# Designing a minibinder for ureidoglycolate hydrolase

The target is ureidoglycolate hydrolase from Enterococcus avium.

Target sequence: MALKLISVKRNISLLGLTRRKGMDVNTQKITTENFSDYGFVTSISQPDGYYLEGEYHKFFRDPVRMITQSGSLGLSSLVVRKNEGLKIKAMEYHDETDELQLPLDADVLLAVAPANGGEIIEAEVEVFQVLKGTLIILKEGTWHDVMYPISEELVHVLIGLPERTYKKDIVVKKLAEEIQIIL

Starting binder: SIEEMMEMHIEIMEVMIRMYMEVSYEYETGTGGFTPRQKRRMMEELRRSILSTLDIVEELEAML

In silico complex, binder last:
Amino acid sequence: MALKLISVKRNISLLGLTRRKGMDVNTQKITTENFSDYGFVTSISQPDGYYLEGEYHKFFRDPVRMITQSGSLGLSSLVVRKNEGLKIKAMEYHDETDELQLPLDADVLLAVAPANGGEIIEAEVEVFQVLKGTLIILKEGTWHDVMYPISEELVHVLIGLPERTYKKDIVVKKLAEEIQIIL
Amino acid sequence: SIEEMMEMHIEIMEVMIRMYMEVSYEYETGTGGFTPRQKRRMMEELRRSILSTLDIVEELEAML
Repeated sequence: MALKLISVKRNISLLGLTRRKGMDVNTQKITTENFSDYGFVTSISQPDGYYLEGEYHKFFRDPVRMITQSGSLGLSSLVVRKNEGLKIKAMEYHDETDELQLPLDADVLLAVAPANGGEIIEAEVEVFQVLKGTLIILKEGTWHDVMYPISEELVHVLIGLPERTYKKDIVVKKLAEEIQIIL
Repeated sequence: SIEEMMEMHIEIMEVMIRMYMEVSYEYETGTGGFTPRQKRRMMEELRRSILSTLDIVEELEAML
């Protein structure tokens, strides 16, 4: 009994099991399959699939869709600095609209979690690697953080949301424990 | 007995630790049949259960 208890305690220590909540999260390369609970993903810069062709162009039609309850769409630039600590501290969602995101000039990390009725389960947070030129449509209610550049100091992200969403349709929640991203 | 209760909980922890190690390996290597999100959720549940069971064992030990 005493030797088994010593062994169990040693294994708990070696595995780094602590009484504090908060877990490290590994990153994943984004795919249509692994992102399907959160929304849609398609490359704008390297398009594939069905297209209509004219003499000077190919039109890769409607690879994704965005749904919103607004009659107008605001288009914005979001400038994000590198997250040197690789920490996720807070997340947000929009309840009445999808959100368009397109990293223009750097590969990025995108943290998301399932909508879960307005609750965030920190063990369900996922972090995706997204190549520049990849269009993301976040489904309404999806928890997310901003797109942090992986290697560059800055990234410029095109954001599509109904005008004034950041005032009218935003919920922000600070995580109980910061989540460490593991590249 | 107190000792018998302790031994039973220690054996439960040994099983849960083995399960945690397996899921952790599958998470790190991207293998197995569960999604990464499912694996993280399983690991969190196992962590909580292991530590809660350890608390019980330590309380029983203090009674000896």

All structures and binding changes described here are computed predictions, not measurements.

## Contacts along both helices

Problem: What happens to predicted binding if we go with E3L/I10Y/E44M/V57W in the binder?

Solution: It gets far weaker. In the starting design, binder Glu3, Ile10 and Val57 lie against the target's N-terminal residues Met1, Lys4 and Leu5, while Glu44 meets target Met23 and Ala123. The variant cannot be placed reliably. Two bulky rings near Leu5 may crowd the interface, but no single mutation can be blamed. The starting design remains the baseline.

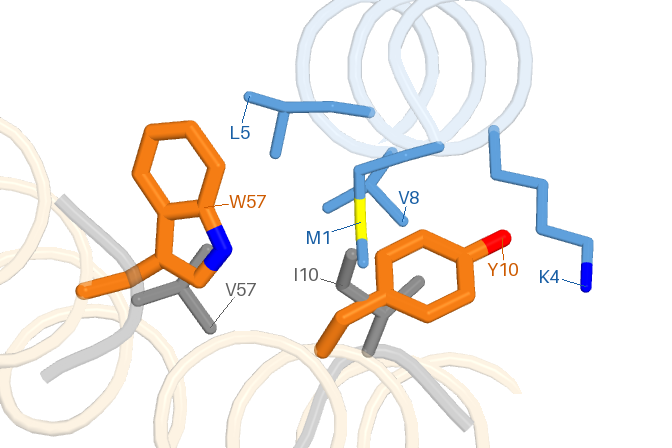
I10Y and V57W near target Met1, Lys4, Leu5 and Val8, with old side chains gray, new ones orange and target residues blue. In every panel, a dashed line is a polar contact in that particular model; the text goes by what most predictions agree on, which may be fewer bonds.

Problem: Does the I17L/E44V variant represent an improvement in predicted binding?

Solution: Yes, an improvement. Binder Leu17, in helix 1, keeps isoleucine's contacts with target Val8 and Asn11. In helix 2, Val44 replaces an acid against target Met23 and Ala123, a plausible fit for that nonpolar patch. Nearby, binder Arg47 shifts a hydrogen bond from the backbone of target Thr18 to that of Lys21 and gains contact with Met23. The two mutations enter the baseline together, their contributions unseparated.

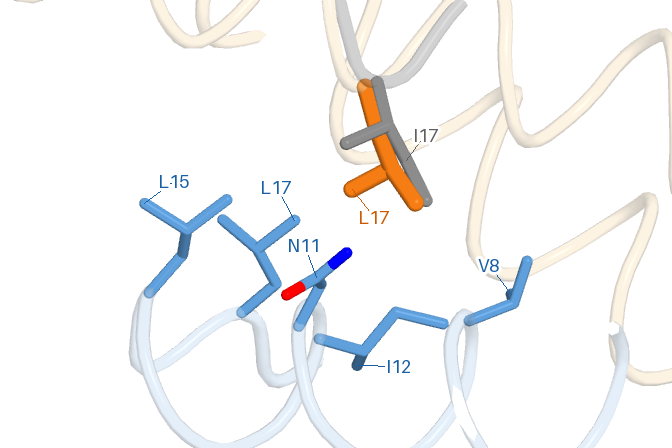
I17L among target Val8, Asn11, Ile12, Leu15 and Leu17.

Problem: If we introduce M6R/E58D, should we expect the binder to improve?

Solution: No, expect a decline. Binder Met6 rests on target Met1, which arginine only grazes. Binder Glu58 forms a salt bridge with target Lys9, and aspartate, one carbon shorter, hardly reaches it. Either loss could matter, and neither mutation is kept.

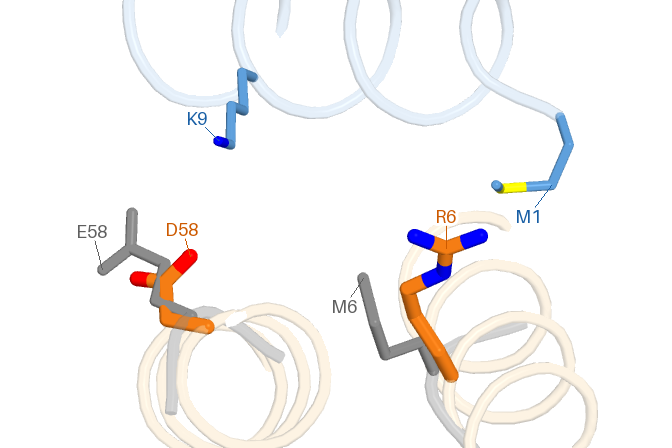
E58D and M6R with target Lys9 and Met1.

Problem: Hypothetically, would L17I/Y27F/E28I/L51A make predicted binding worse or better?

Solution: Far worse, with no dependable placement on the target. Phenylalanine lacks the hydroxyl of binder Tyr27, which hydrogen-bonds to the backbone of target Asn26. Alanine removes most of the Leu51 side chain lying against target Thr18 and Arg19. Binder Glu28 makes little contact, and Ile17 restores the starting residue. The causes cannot be separated, and the baseline stands.

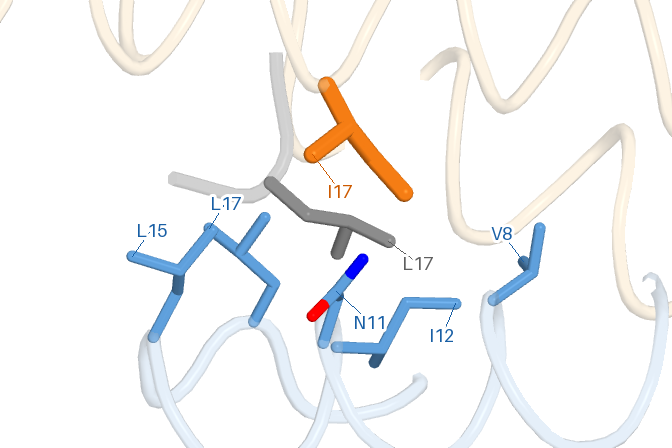
L17I beside target Val8, Asn11, Ile12, Leu15 and Leu17.

## Helix 1 and the target's N-terminus

Problem: What does the model say happens to binding with E7M/H9L?

Solution: Nothing really; it is roughly unchanged. Binder Met7 settles against target Met1 and Lys4, where glutamate only brushed Met1. The salt bridge to Lys4 passes from binder Glu11 to Glu14, and binder Arg47 loses contact with target Met23. Position 9 has no consistent partner before or after. Gains and losses may cancel, and the baseline stays.

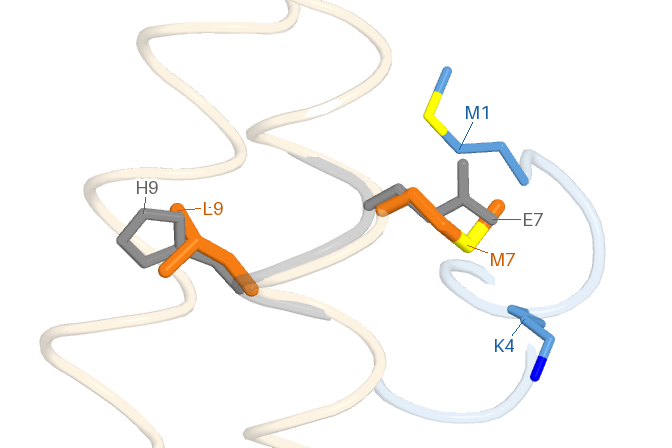
E7M and H9L with target Met1 and Lys4.

Problem: Is the E14D variant an improvement in modelled binding?

Solution: No, a regression, so Glu14 stays. Binder Glu14 only skims target Lys4 and Val8, whereas Asp14 touches Lys4 and forms a salt bridge with it. The contacts do not explain the decline. One possibility is that aspartate, a poorer helix former, costs more than the bridge returns.

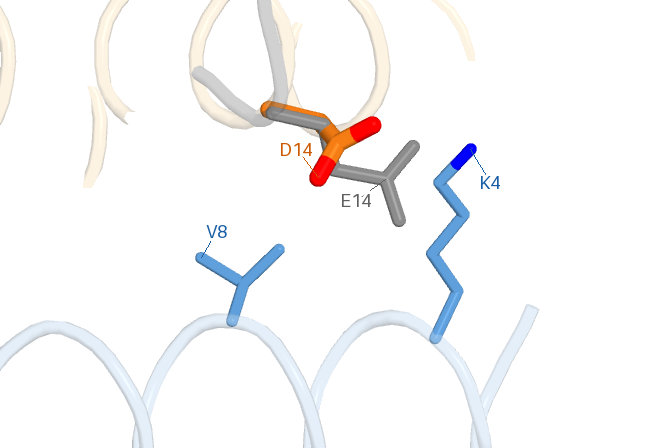
E14D near target Lys4 and Val8.

## Helix 2 and the rim of the interface

Problem: With R37A/R41F/R48Q/L54F, should we expect the binder to improve?

Solution: No, expect a steep decline, with no trustworthy bound arrangement. In the baseline, binder Arg37 pairs with target Asp37 and hydrogen-bonds to Tyr38, while binder Arg41 pairs with target Glu124. Removing both charges from this acidic region is a likely cause, although Phe54 could also fit poorly where leucine meets target Lys9. Binder Arg48 has no lasting contact to lose. All four mutations are dropped.

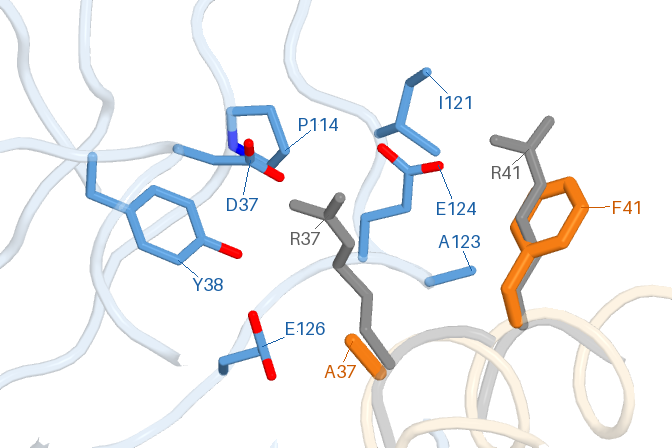
R37A and R41F, with the variant laid onto the earlier design's pose, near target Asp37, Tyr38, Glu124 and Glu126.

Problem: Would E7M/I12L/E28R/S52A make this binder worse or better in the prediction?

Solution: Better, and all four join the baseline. Binder Met7 again covers target Met1 and Lys4, and Glu14 again takes over the Lys4 salt bridge from Glu11. Position 12 has no stable contact, while 28 and 52 remain at the fringes of target Asn26 and Arg19, respectively. Since E7M brought no gain alongside H9L, it cannot simply take the credit. Leucine and alanine favor helices, so indirect effects may contribute.

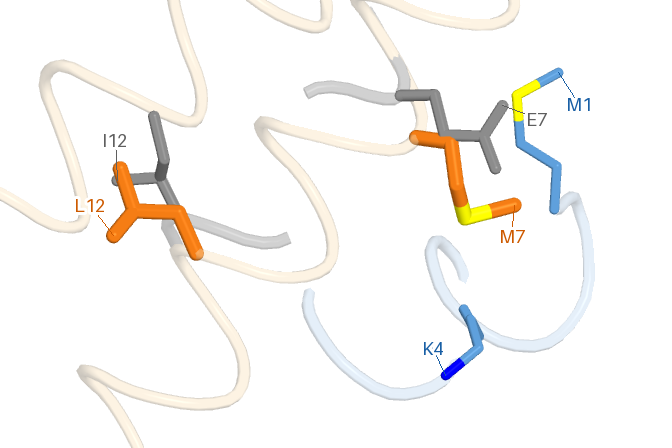
E7M and I12L with target Met1 and Lys4.

Problem: What happens to computed binding if we go with Q38E?

Solution: It improves, and Glu38 is carried forward. Neither glutamine nor glutamate at this helix 2 position makes a persistent target contact, so the contacts offer no explanation. The new negative charge might steady the helix among the binder's nearby basic residues.

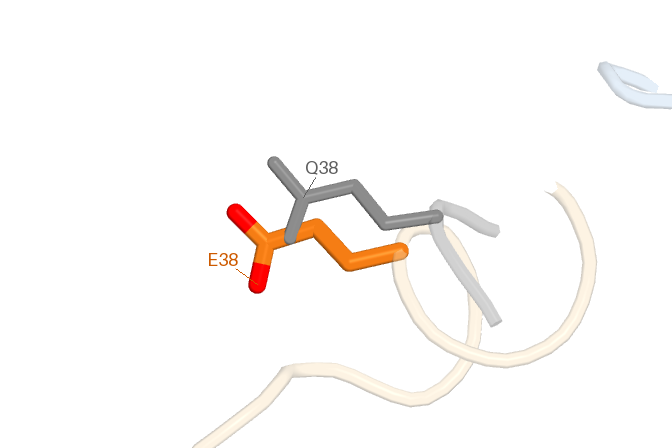
Q38E, with no target residue close enough to be drawn.

## Around the target's loop from Leu17 to Asn26

Problem: Does L51D represent an improvement in predicted binding?

Solution: No, a large regression. Binder Leu51 nestles against target Leu17, Thr18 and Arg19, and its backbone hydrogen-bonds to Arg19. Aspartate retains only a faint touch on Leu17 and forms no salt bridge with Arg19. A new bridge between binder Arg37 and target Glu126 does not compensate. The site appears to need nonpolar bulk, and Leu51 stays.

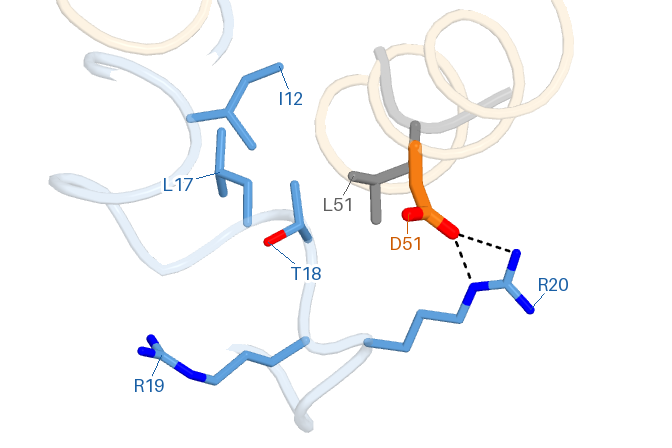
L51D beside target Leu17, Thr18 and Arg19.

Problem: If we introduce M6R/E14T/R40K/V57K, should we expect stronger binding?

Solution: No, expect far weaker binding; the model finds no convincing complex. Binder Arg40 hydrogen-bonds to the backbones of target Met23, Asp24, Glu122 and Val125, a network that lysine's single amino group is unlikely to reproduce. The other mutations remove the acid paired with target Lys4 and put charges beside target Met1 and Leu5. Any could contribute, and the baseline holds.

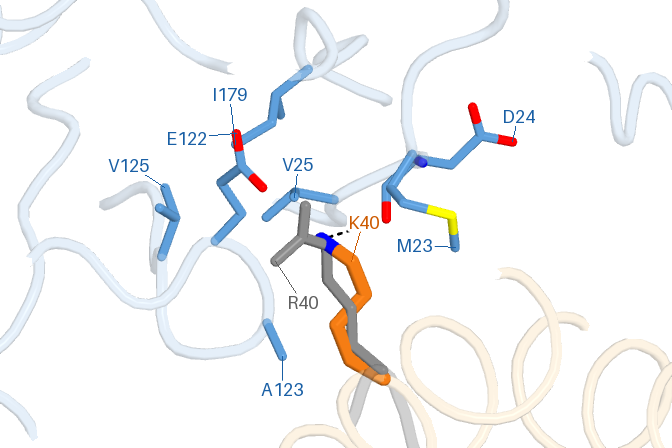
R40K among target Met23, Asp24, Val25, Glu122, Ala123 and Val125.

Problem: Hypothetically, would E14L/R28M/L51G/E58A make modelled binding worse or better?

Solution: Far worse, and the binder's placement becomes uncertain. Binder Glu14 and Glu58 lose the charges that pair with target Lys4 and Lys9, while Arg28 has little contact to give up. Glycine strips away the Leu51 side chain and may loosen helix 2. This fits the other replacements of Leu51 without isolating its effect. Nothing is kept.

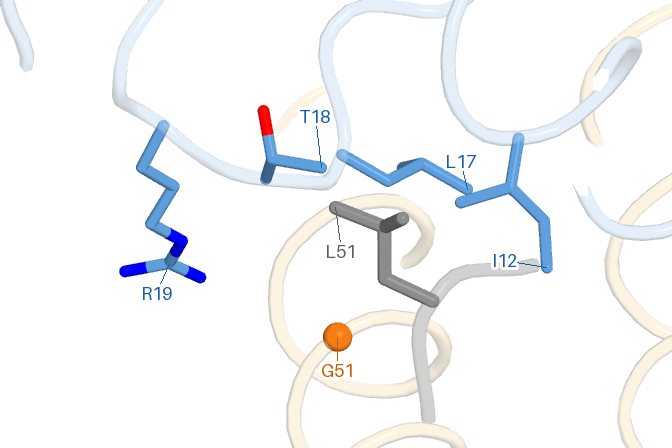
L51G near target Ile12, Leu17, Thr18 and Arg19.

Problem: What happens to predicted binding with M7E/V44E?

Solution: It gets much weaker, so neither return to a starting residue is kept. Binder Glu7 trades methionine's packing for a salt bridge to target Lys4, which also pairs with Glu11 in place of Glu14. Binder Glu44 still touches target Met23 but loses Ala123. Binder Tyr20 also loses target Met23, and Arg41 loses Ala123. The added salt bridge apparently cannot offset the lost packing, though either mutation may be responsible.

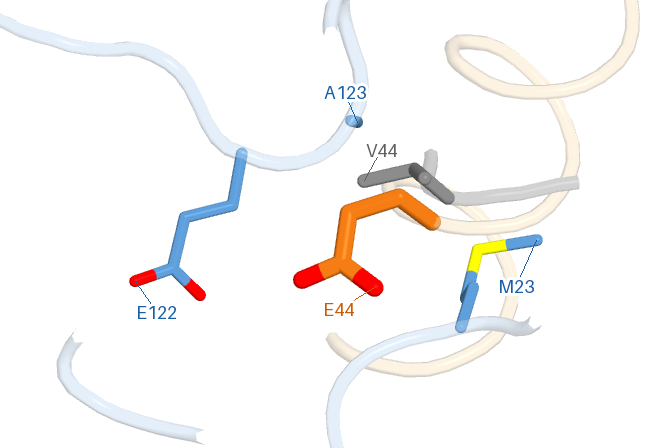
V44E with target Met23, Glu122 and Ala123.

Problem: Is Y20L/P36Y/M43Y/R47M an improvement in computed binding?

Solution: No, a large regression, leaving the baseline in place. Binder Tyr20 spans target Leu15, Leu17 and Met23, whereas leucine reaches only Leu17. Binder Met47 lies against target Leu17 and Thr18 but gives up arginine's Met23 contact, hydrogen bond to the Lys21 backbone and salt bridge with Glu122. The tyrosines at 36 and 43 keep the existing contacts with target Gln28 and Met23. Positions 20 and 47 are therefore the likelier causes.

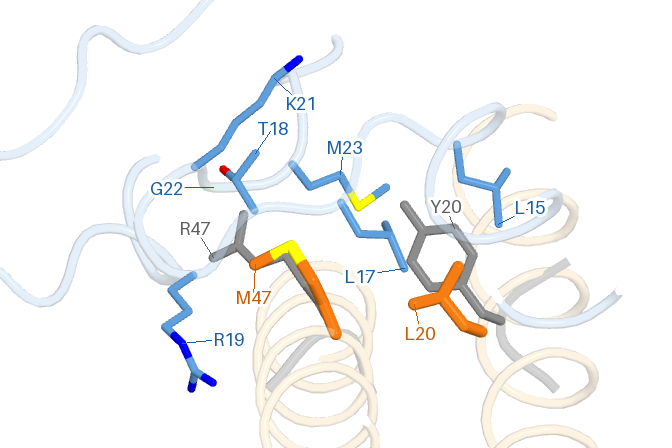
R47M and Y20L beside target Leu15, Leu17, Thr18, Lys21 and Met23.

Problem: If we introduce V44D, should we expect the binder to improve?

Solution: No, expect a large decline, so Val44 stays. Binder Asp44 still touches target Met23 and Ala123, but binder Tyr20 and Arg41 lose their respective contacts with them, as in the variant containing V44E. This single mutation suggests that an acid is poorly tolerated here, perhaps because it sheds water to meet a nonpolar patch near negatively charged target Glu122.

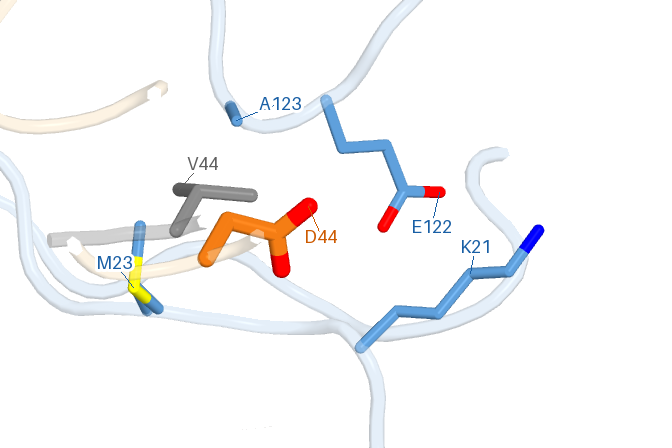
V44D among target Lys21, Met23, Glu122 and Ala123.

## The whole interface

The best design carries E7M/I12L/I17L/E28R/Q38E/E44V/S52A and is predicted to bind far better than the starting design.

Final binder: SIEEMMMMHIELMEVMLRMYMEVSYEYRTGTGGFTPREKRRMMVELRRSILATLDIVEELEAML

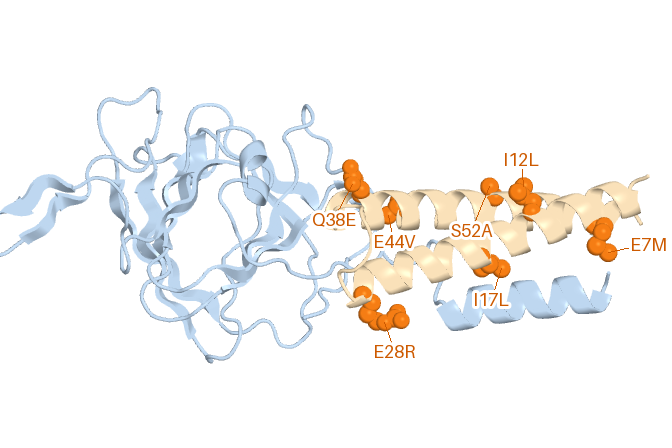
The final complex, with the target pale blue, the binder pale orange and side chains that differ from the start as orange spheres.

The predictions favor nonpolar binder side chains along the target's N-terminal helices: Met6, Met7, Ile10, Met13, Leu17 and Val57, with Tyr20 reaching across to target Met23. The clearest evidence, from single mutations, favors leucine at 51 against target Leu17 to Arg19 and valine at 44 against target Met23 and Ala123.

Around this packing, they favor binder arginines at 37 and 41 for the target's acids, and at 40 and 47 for its loop backbones. Binder glutamates at 14 and 58 pair with target Lys4 and Lys9. Apart from Glu14, these preferences rest on contacts and combined mutations, so they are less certain. Glutamate at 38 is favored despite lacking a steady target contact.

The predictions argue against acids at binder positions 44 and 51, shortening Glu14 to aspartate, and removing several anchoring side chains at once. An extra salt bridge alone is no guarantee of better predicted binding.